Variants of a minibinder against Actinomadura heme oxygenase

The target is the biliverdin-producing heme oxygenase from Actinomadura.

Target sequence: MYQDARRTAEPFSARLRAATRPDHDGTESTPYMTALLDGRLTRDQYGALIAQLHFVYDVLERAADHMRDDPVAGPFDLPGLRRLPGLEADLVHFHGPGWASRIEPDGATAAYCARLREVCFDWPGGFVAHGYTRYLGDLSGGQAIGARVARAYDLDADGVRFYRFDEKPKALKERYRALLDAAPWSPAEQDRVIDEVRTAYRLNADLAAALDRTLTET

Starting binder sequence: MFADEFDTAADMLERLERLVRTGTGTRDEYRFILVSLEFYAENGSDSPNVSPDDIRDAVRRLRRILA

The two are predicted to dock like this:
């Protein structure tokens, strides 16, 4: 009897979500993230988040360019998913046109970028795992965060372009899940992807923990 | 920072019930659920099996927890 029938009866996206839930729950509950949601960050503190995220998405979206023709990874670069143009517009808004010389990755961000370079350019599962972690999170919580940030800082669309998607977030999430469920991965490869998503959540937790330091030094 | 969880109203309600039942919820976790449910109350939910009353009741419960 075919193993494939049992695999297709339980979607991989559902298995992935269940296996990584504990790692995810830790990344949303930091003091910095709470201050963000409450609109209590200063403009400089909010700008620090956007700067660190720029370094992460710069590497990830360079990997997306590199993986464009990969038959497994390429389809995951969905139209409207990319964040760099919005991030760079927000950086201009918060740091001015000279923003690029005014930001540097902290140690947690540098380690995150190093992992992205290690696993996203020649391993389709690695690229997909990190896209899953960043983009589905942006599509899920980002709408509420974007609305709160715009209200807290009296911003128009230009200050919060990172959170804005031109495609419906639900439709993008459903397409990403469908691609996960259709991916031609063995059970061993699925386990590798799950493990890399766990690693990605730890890297995101470290990024958030580094940002917590901006709160305690004030 | 961000999850594979698809932050629908149904997912937030299930998460709230689990955290309350287990006694493991932190203030930050409850605040995230509150912010998400307030967003859905204002803008509509993607969860057809979740009524506006379910969302409103959960918001009131969360406000008491966080008070």
């Amino acid at each position: 009897m075919y193993q494939d029938a049992r695999r297709t009866a339980e979607p991989f996206s559902a298995r992935l979500r269940a296996a990584t839930r504990p790692d995810h729950d830790g990344t949303e509950s930091t003091p910095y993230m709470t201050a963000l949601l409450d609109g209590r960050l200063t403009r400089d503190q909010y700008g620090a988040l956007i700067a660190q995220l720029h370094f992460v998405y710069d590497v990830l979206e360079r990997a997306a360019d590199h993986m464009r023709d990969d038959p497994v990874a390429g389809p995951f670069d969905l139209p409207g998913l990319r964040r760099l143009p919005g991030l760079e517009a927000d950086l201009v808004h918060f740091h001015g046109p000279g923003w690029a010389s005014r930001i540097e990755p902290d140690g947690a961000t540098a380690a995150y970028c190093a992992r992205l370079r290690e696993v996203c350019f020649d391993w389709p599962g690695g690229f997909v795992a990190h896209g899953y972690t960043r983009y589905l999170g942006d599509l899920s919580g980002g709408q509420a965060i974007g609305a709160r940030v715009a209200r807290a800082y009296d911003l128009d669309a230009d200050g919060v372009r990172f959170y804005r998607f031109d495609e419906k977030p639900k439709a993008l999430k459903e397409r990403y899940r469908a691609l996960l469920d259709a991916a031609p991965w063995s059970p061993a490869e699925q386990d590798r992807v799950i493990d890399e998503v766990r690693t990605a959540y730890r890297l995101n937790a470290d990024l958030a923990a580094a940002l917590d330091r901006t709160l305690t030094e004030t | 920072m961000f999850a594979d969880e698809f932050d629908t109203a149904a997912d937030m309600l299930e998460r709230l019930e689990r955290l309350v039942r287990t006694g493991t919820g932190t203030r930050d976790e409850y605040r995230f659920i509150l912010v998400s449910l307030e967003f859905y109350a204002e803008n509509g939910s993607d969860s057809p099996n979740v009524s506006p009353d379910d969302i409103r009741d959960a918001v009131r419960r969360l406000r008491r927890i966080l008070a």

The structures and binding effects described here, however plausible, are computed rather than measured.

The first mutant, Phe2 to Tyr in the binder's N-terminal loop, is expected to bind about as well as the starting design. The ring trades contact with target Arg134 for Ile145, while binder Asp46 loses contact with target Lys170. The hydroxyl brings no evident advantage, and the starting design remains the incumbent.

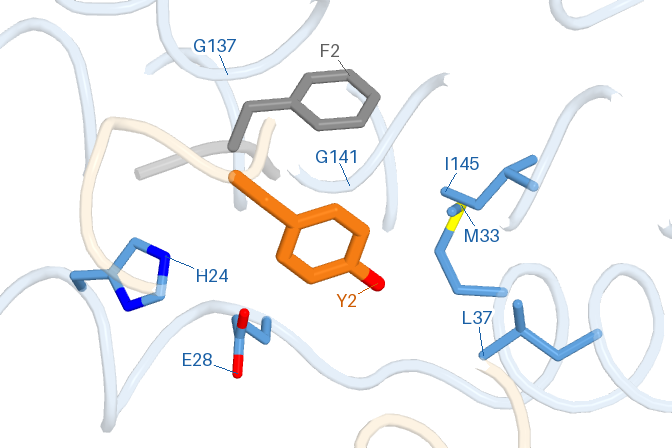
Phe2 to Tyr, with the old side chain in gray, the new one in orange and target residues, including Met33 and Ile145, in blue. In every panel, a dashed line is a polar contact in that particular model; the text counts only contacts that most of the models share.

Changing Glu29 to Ser in the binder's second helix leaves predicted binding essentially unchanged. Glutamate only grazes target Ser29, and serine only grazes target Glu28 and Ser29, so little seems to be at stake.

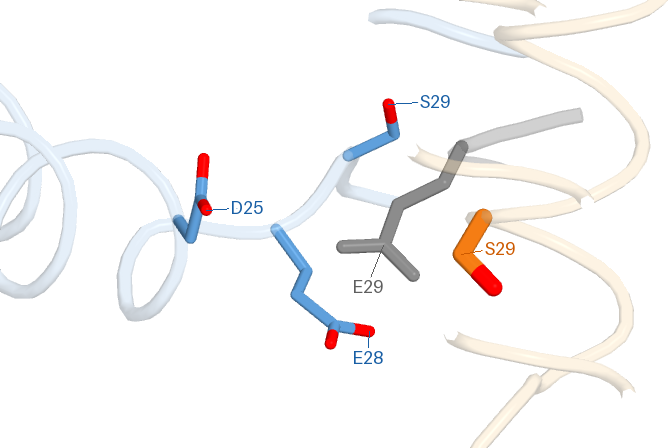
Glu29 to Ser, with target Asp25, Glu28 and Ser29.

Phe6 to Val, in the N-terminal loop, is neither favored nor disfavored by the calculation. The aromatic ring rests against target Arg17, whereas valine cannot be placed reliably, so the contacts do not explain the tie.

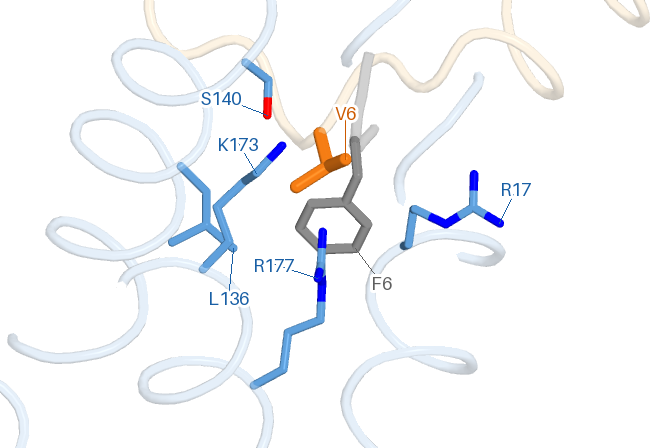
Phe6 to Val, with target Arg17, Leu136 and Arg177.

The charge reversal Glu29 to Lys is expected to match the incumbent. The faint contact with target Ser29 disappears, and lysine finds no consistent partner. Acidic, neutral and basic residues thus fare alike here.

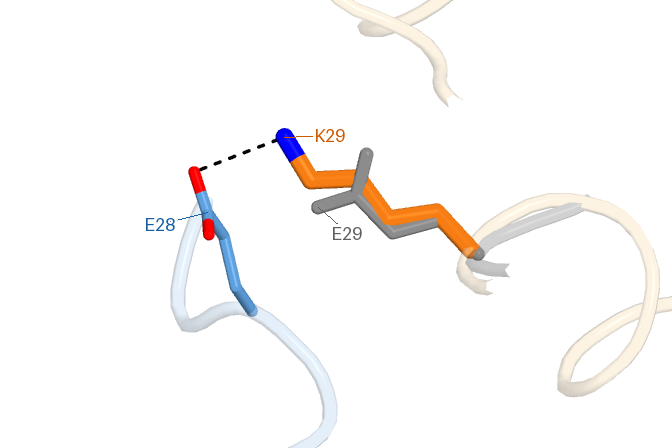
Glu29 to Lys, with target Glu28 and the old binder superimposed on the new pose.

With Phe6 to Glu, the calculation shows no clear preference. Packing against target Arg17 gives way to a salt bridge with target Arg177, which binder Asp4 now also engages. Binder Asp11 loses its bridge to target Arg17, however, and the changes may cancel. The starting design is still the incumbent.

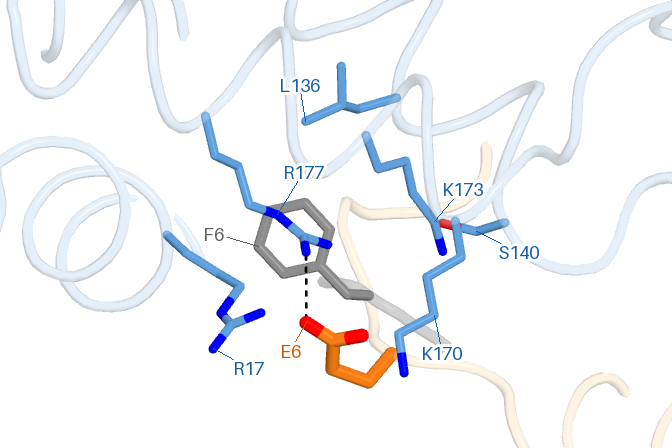
Phe6 to Glu, with target Arg17, Lys173 and Arg177.

Asp7 to Thr, in the same loop, is favored by the calculation. Aspartate holds a negative charge near target Glu28, while threonine lies against target Gly141 and hydrogen-bonds to its backbone. Relief of repulsion and the new bond probably both help. This mutant becomes the incumbent.

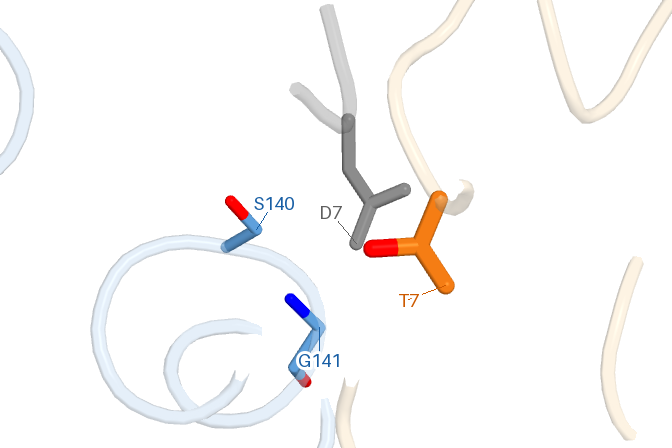
Asp7 to Thr, with target Ser140 and Gly141.

A weaker binder is expected from Asp28 to His in the second helix. Aspartate touches target Ser29 and hydrogen-bonds to target Thr34, whereas the placement of histidine is uncertain. Loss of that short polar link may be the cost, and Asp28 is retained.

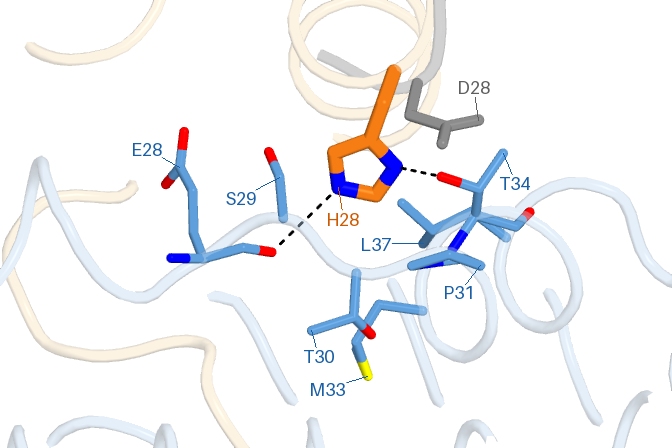
Asp28 to His, with target Ser29, Thr30 and Thr34.

The calculation disfavors Thr7 to Arg. The hydrogen bond to target Gly141 is lost, and arginine merely brushes target Glu28, Gly141 and Ile145. Binder Glu5 and Asp28 also lose their respective polar links to target Arg17 and Thr34. A long, positive side chain appears to be a poor substitute for a well-placed hydroxyl, so Thr7 stays.

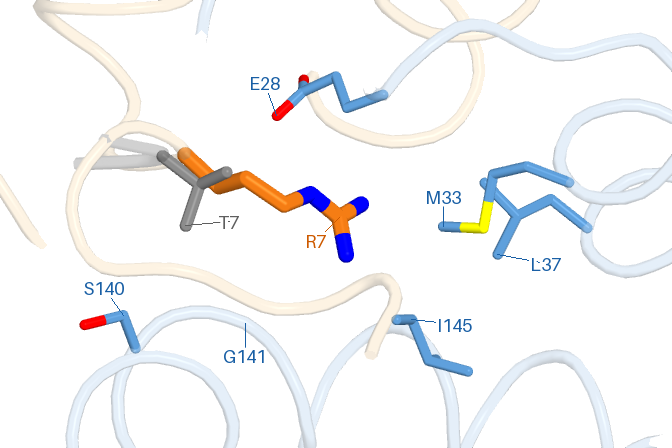
Thr7 to Arg, with target Glu28, Gly141 and Ile145.

Asp4 to Ser, in the N-terminal loop, is expected to give a stronger binder. Aspartate hydrogen-bonds to target His24 but sits close to the like charge of target Glu28. Serine bonds to Glu28 instead and preserves contact with target Tyr201, plausibly turning a repulsion into an attraction. Binder Asp46 also gains a salt bridge with target Lys173. The edit is carried forward.

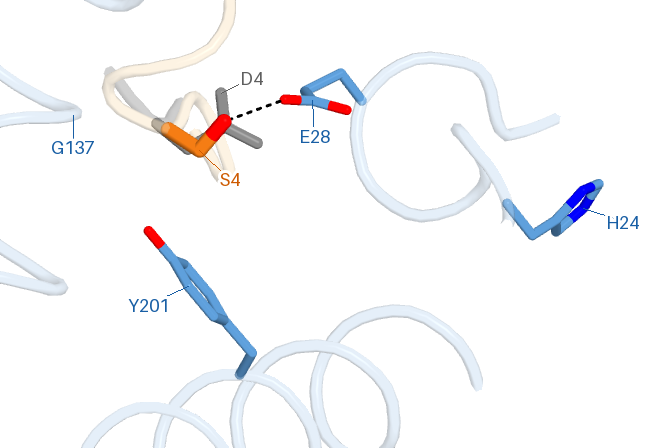
Asp4 to Ser, with target His24, Glu28 and Tyr201.

In the second helix, Ser36 to Met is strongly favored by the calculation. Serine scarcely reaches target Ala144, whereas methionine lies across both Gly141 and Ala144. These small residues leave the target helix exposed, and a longer side chain probably covers it better. Nearby, binder Phe32 shifts from target Ile145 to Met33. The incumbent now includes Met36.

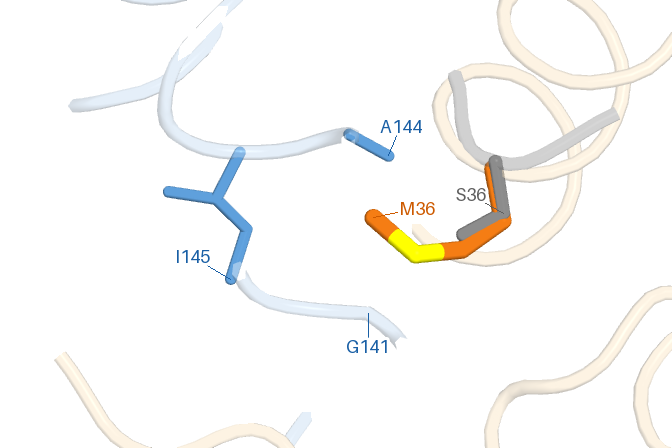
Ser36 to Met, with target Gly141, Ala144 and Ile145.

A mutant combining Phe2 to Met and Thr7 to Tyr in the loop with Arg18 to Trp in the first helix is expected to be a much weaker binder. Binder residue 2 exchanges target Thr133, Tyr201 and Asn204 for Leu49. The new tyrosine touches target His24 and Gly141 but lacks threonine's bond to the backbone. Tryptophan gives up arginine's salt bridge with target Asp25 and makes no lasting contact. Any of these losses could contribute, and none of the edits is kept.

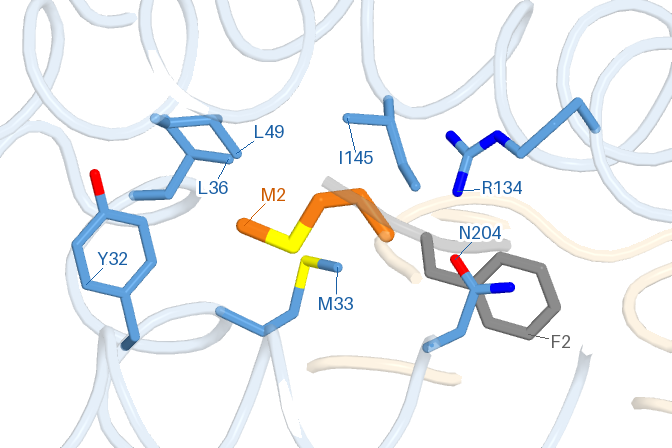
Phe2 to Met, with target Leu49, Arg134 and Asn204.

Arg15 to Tyr, in the first helix, is heavily disfavored by the calculation. Arginine forms salt bridges with target Asp25 and Glu28, while tyrosine only skims target Gly26 and Ser29. This acidic patch appears to need a positive partner, and the incumbent keeps Arg15.

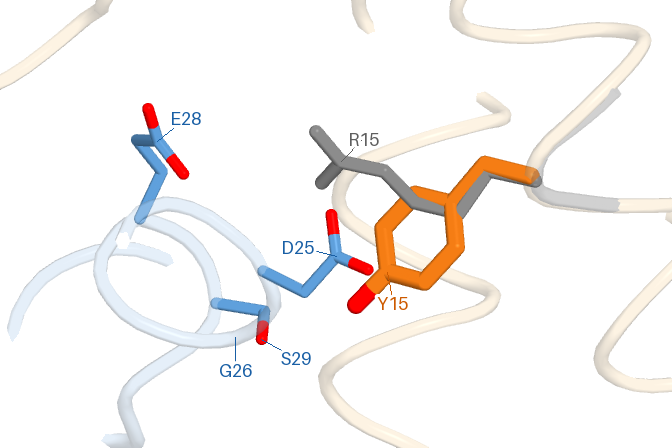
Arg15 to Tyr, with target Asp25, Gly26, Glu28 and Ser29.

Together, Ala3 to Val in the loop and Arg31 to Phe and Phe39 to Tyr in the second helix are favored by the calculation. Valine extends alanine's contact with target Gly141 to Gly137 and Ile145. Binder Phe31 rests on target Thr34, Leu37 and Asp38, sacrificing a salt bridge with Asp38 but removing a positive charge near target Arg148. Binder Tyr39 keeps the existing contacts with target Gln143, Ala144 and Ala147. Broader packing and reduced repulsion may explain the gain, although no single edit can be credited. All three pass into the incumbent.

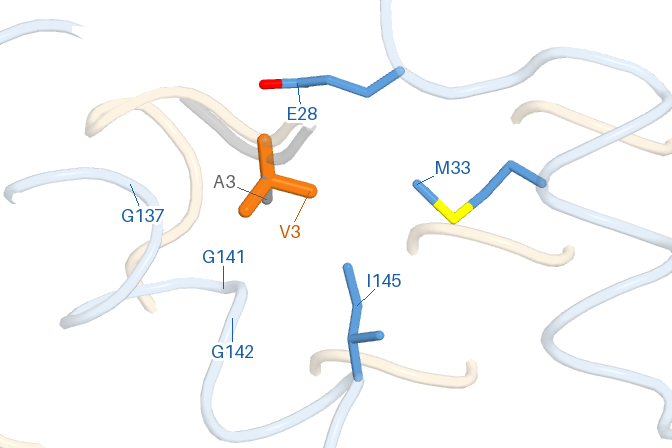
Ala3 to Val, with target Gly137, Gly141 and Ile145.

Met36 to Gln makes little difference to predicted binding. Glutamine loses contact with target Ala144 but stays against Gly141 and hydrogen-bonds to its backbone. Considered alongside serine, this suggests that reach matters more here than a strictly nonpolar character. Met36 is retained.

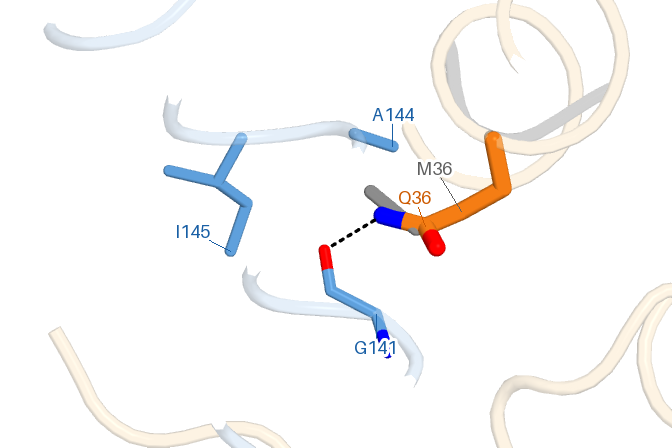
Met36 to Gln, with target Gly141, Ala144 and Ile145.

For Leu19 to Met in the first helix, the expected binding is level with the incumbent's. Methionine settles against target Asp25, which leucine hardly reaches, but a nonpolar contact with a charged residue probably adds little. The edit is not adopted.

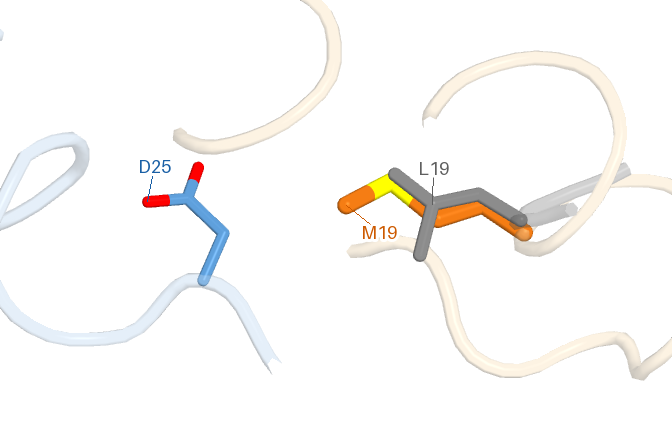
Leu19 to Met, with target Asp25.

The best design overall carries Ala3 to Val, Asp4 to Ser, Asp7 to Thr, Arg31 to Phe, Ser36 to Met and Phe39 to Tyr. It is expected to be a much stronger binder than the starting design, and its interface is modelled with confidence.

Final binder sequence: MFVSEFTTAADMLERLERLVRTGTGTRDEYFFILVMLEYYAENGSDSPNVSPDDIRDAVRRLRRILA

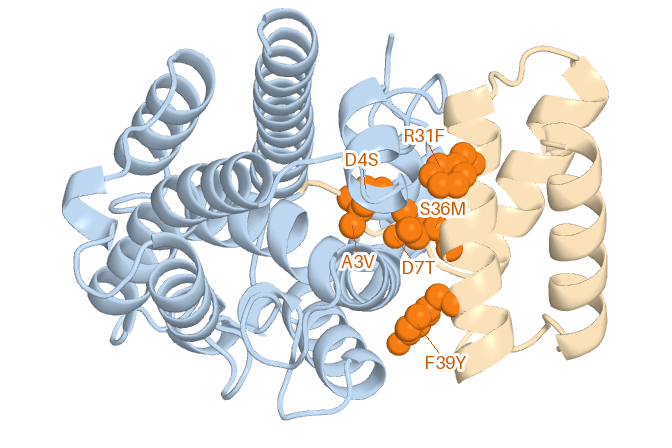
The final complex, with the target in pale blue, the binder in pale orange and side chains that differ from the start as orange spheres.

Against this target, the predictions favor a binder that complements the acidic patch at target Asp25 and Glu28. That means small, neutral hydrogen-bonding residues at binder positions 4 and 7 and arginine at 15, with Arg18 supplying a further salt bridge. They also favor covering the target helix around Gly141 and Ala144 with a long side chain, methionine or glutamine, at binder position 36. Aspartate is preferred to histidine at binder position 28, opposite target Thr34, while binder Val3, Phe31 and Tyr39 are supported only as a group.

In the final model, binder Met1 and Phe2 provide broad nonpolar packing, and binder Glu5, Asp11 and Glu38 pair with target arginines, although their individual importance is not established. Binder positions 6, 19 and 29 tolerate the replacements tried. The predictions argue against placing acidic side chains near target Glu28, putting arginine at binder position 7, shortening residue 36 to serine, or trading the salt bridges of Arg15 for an aromatic ring.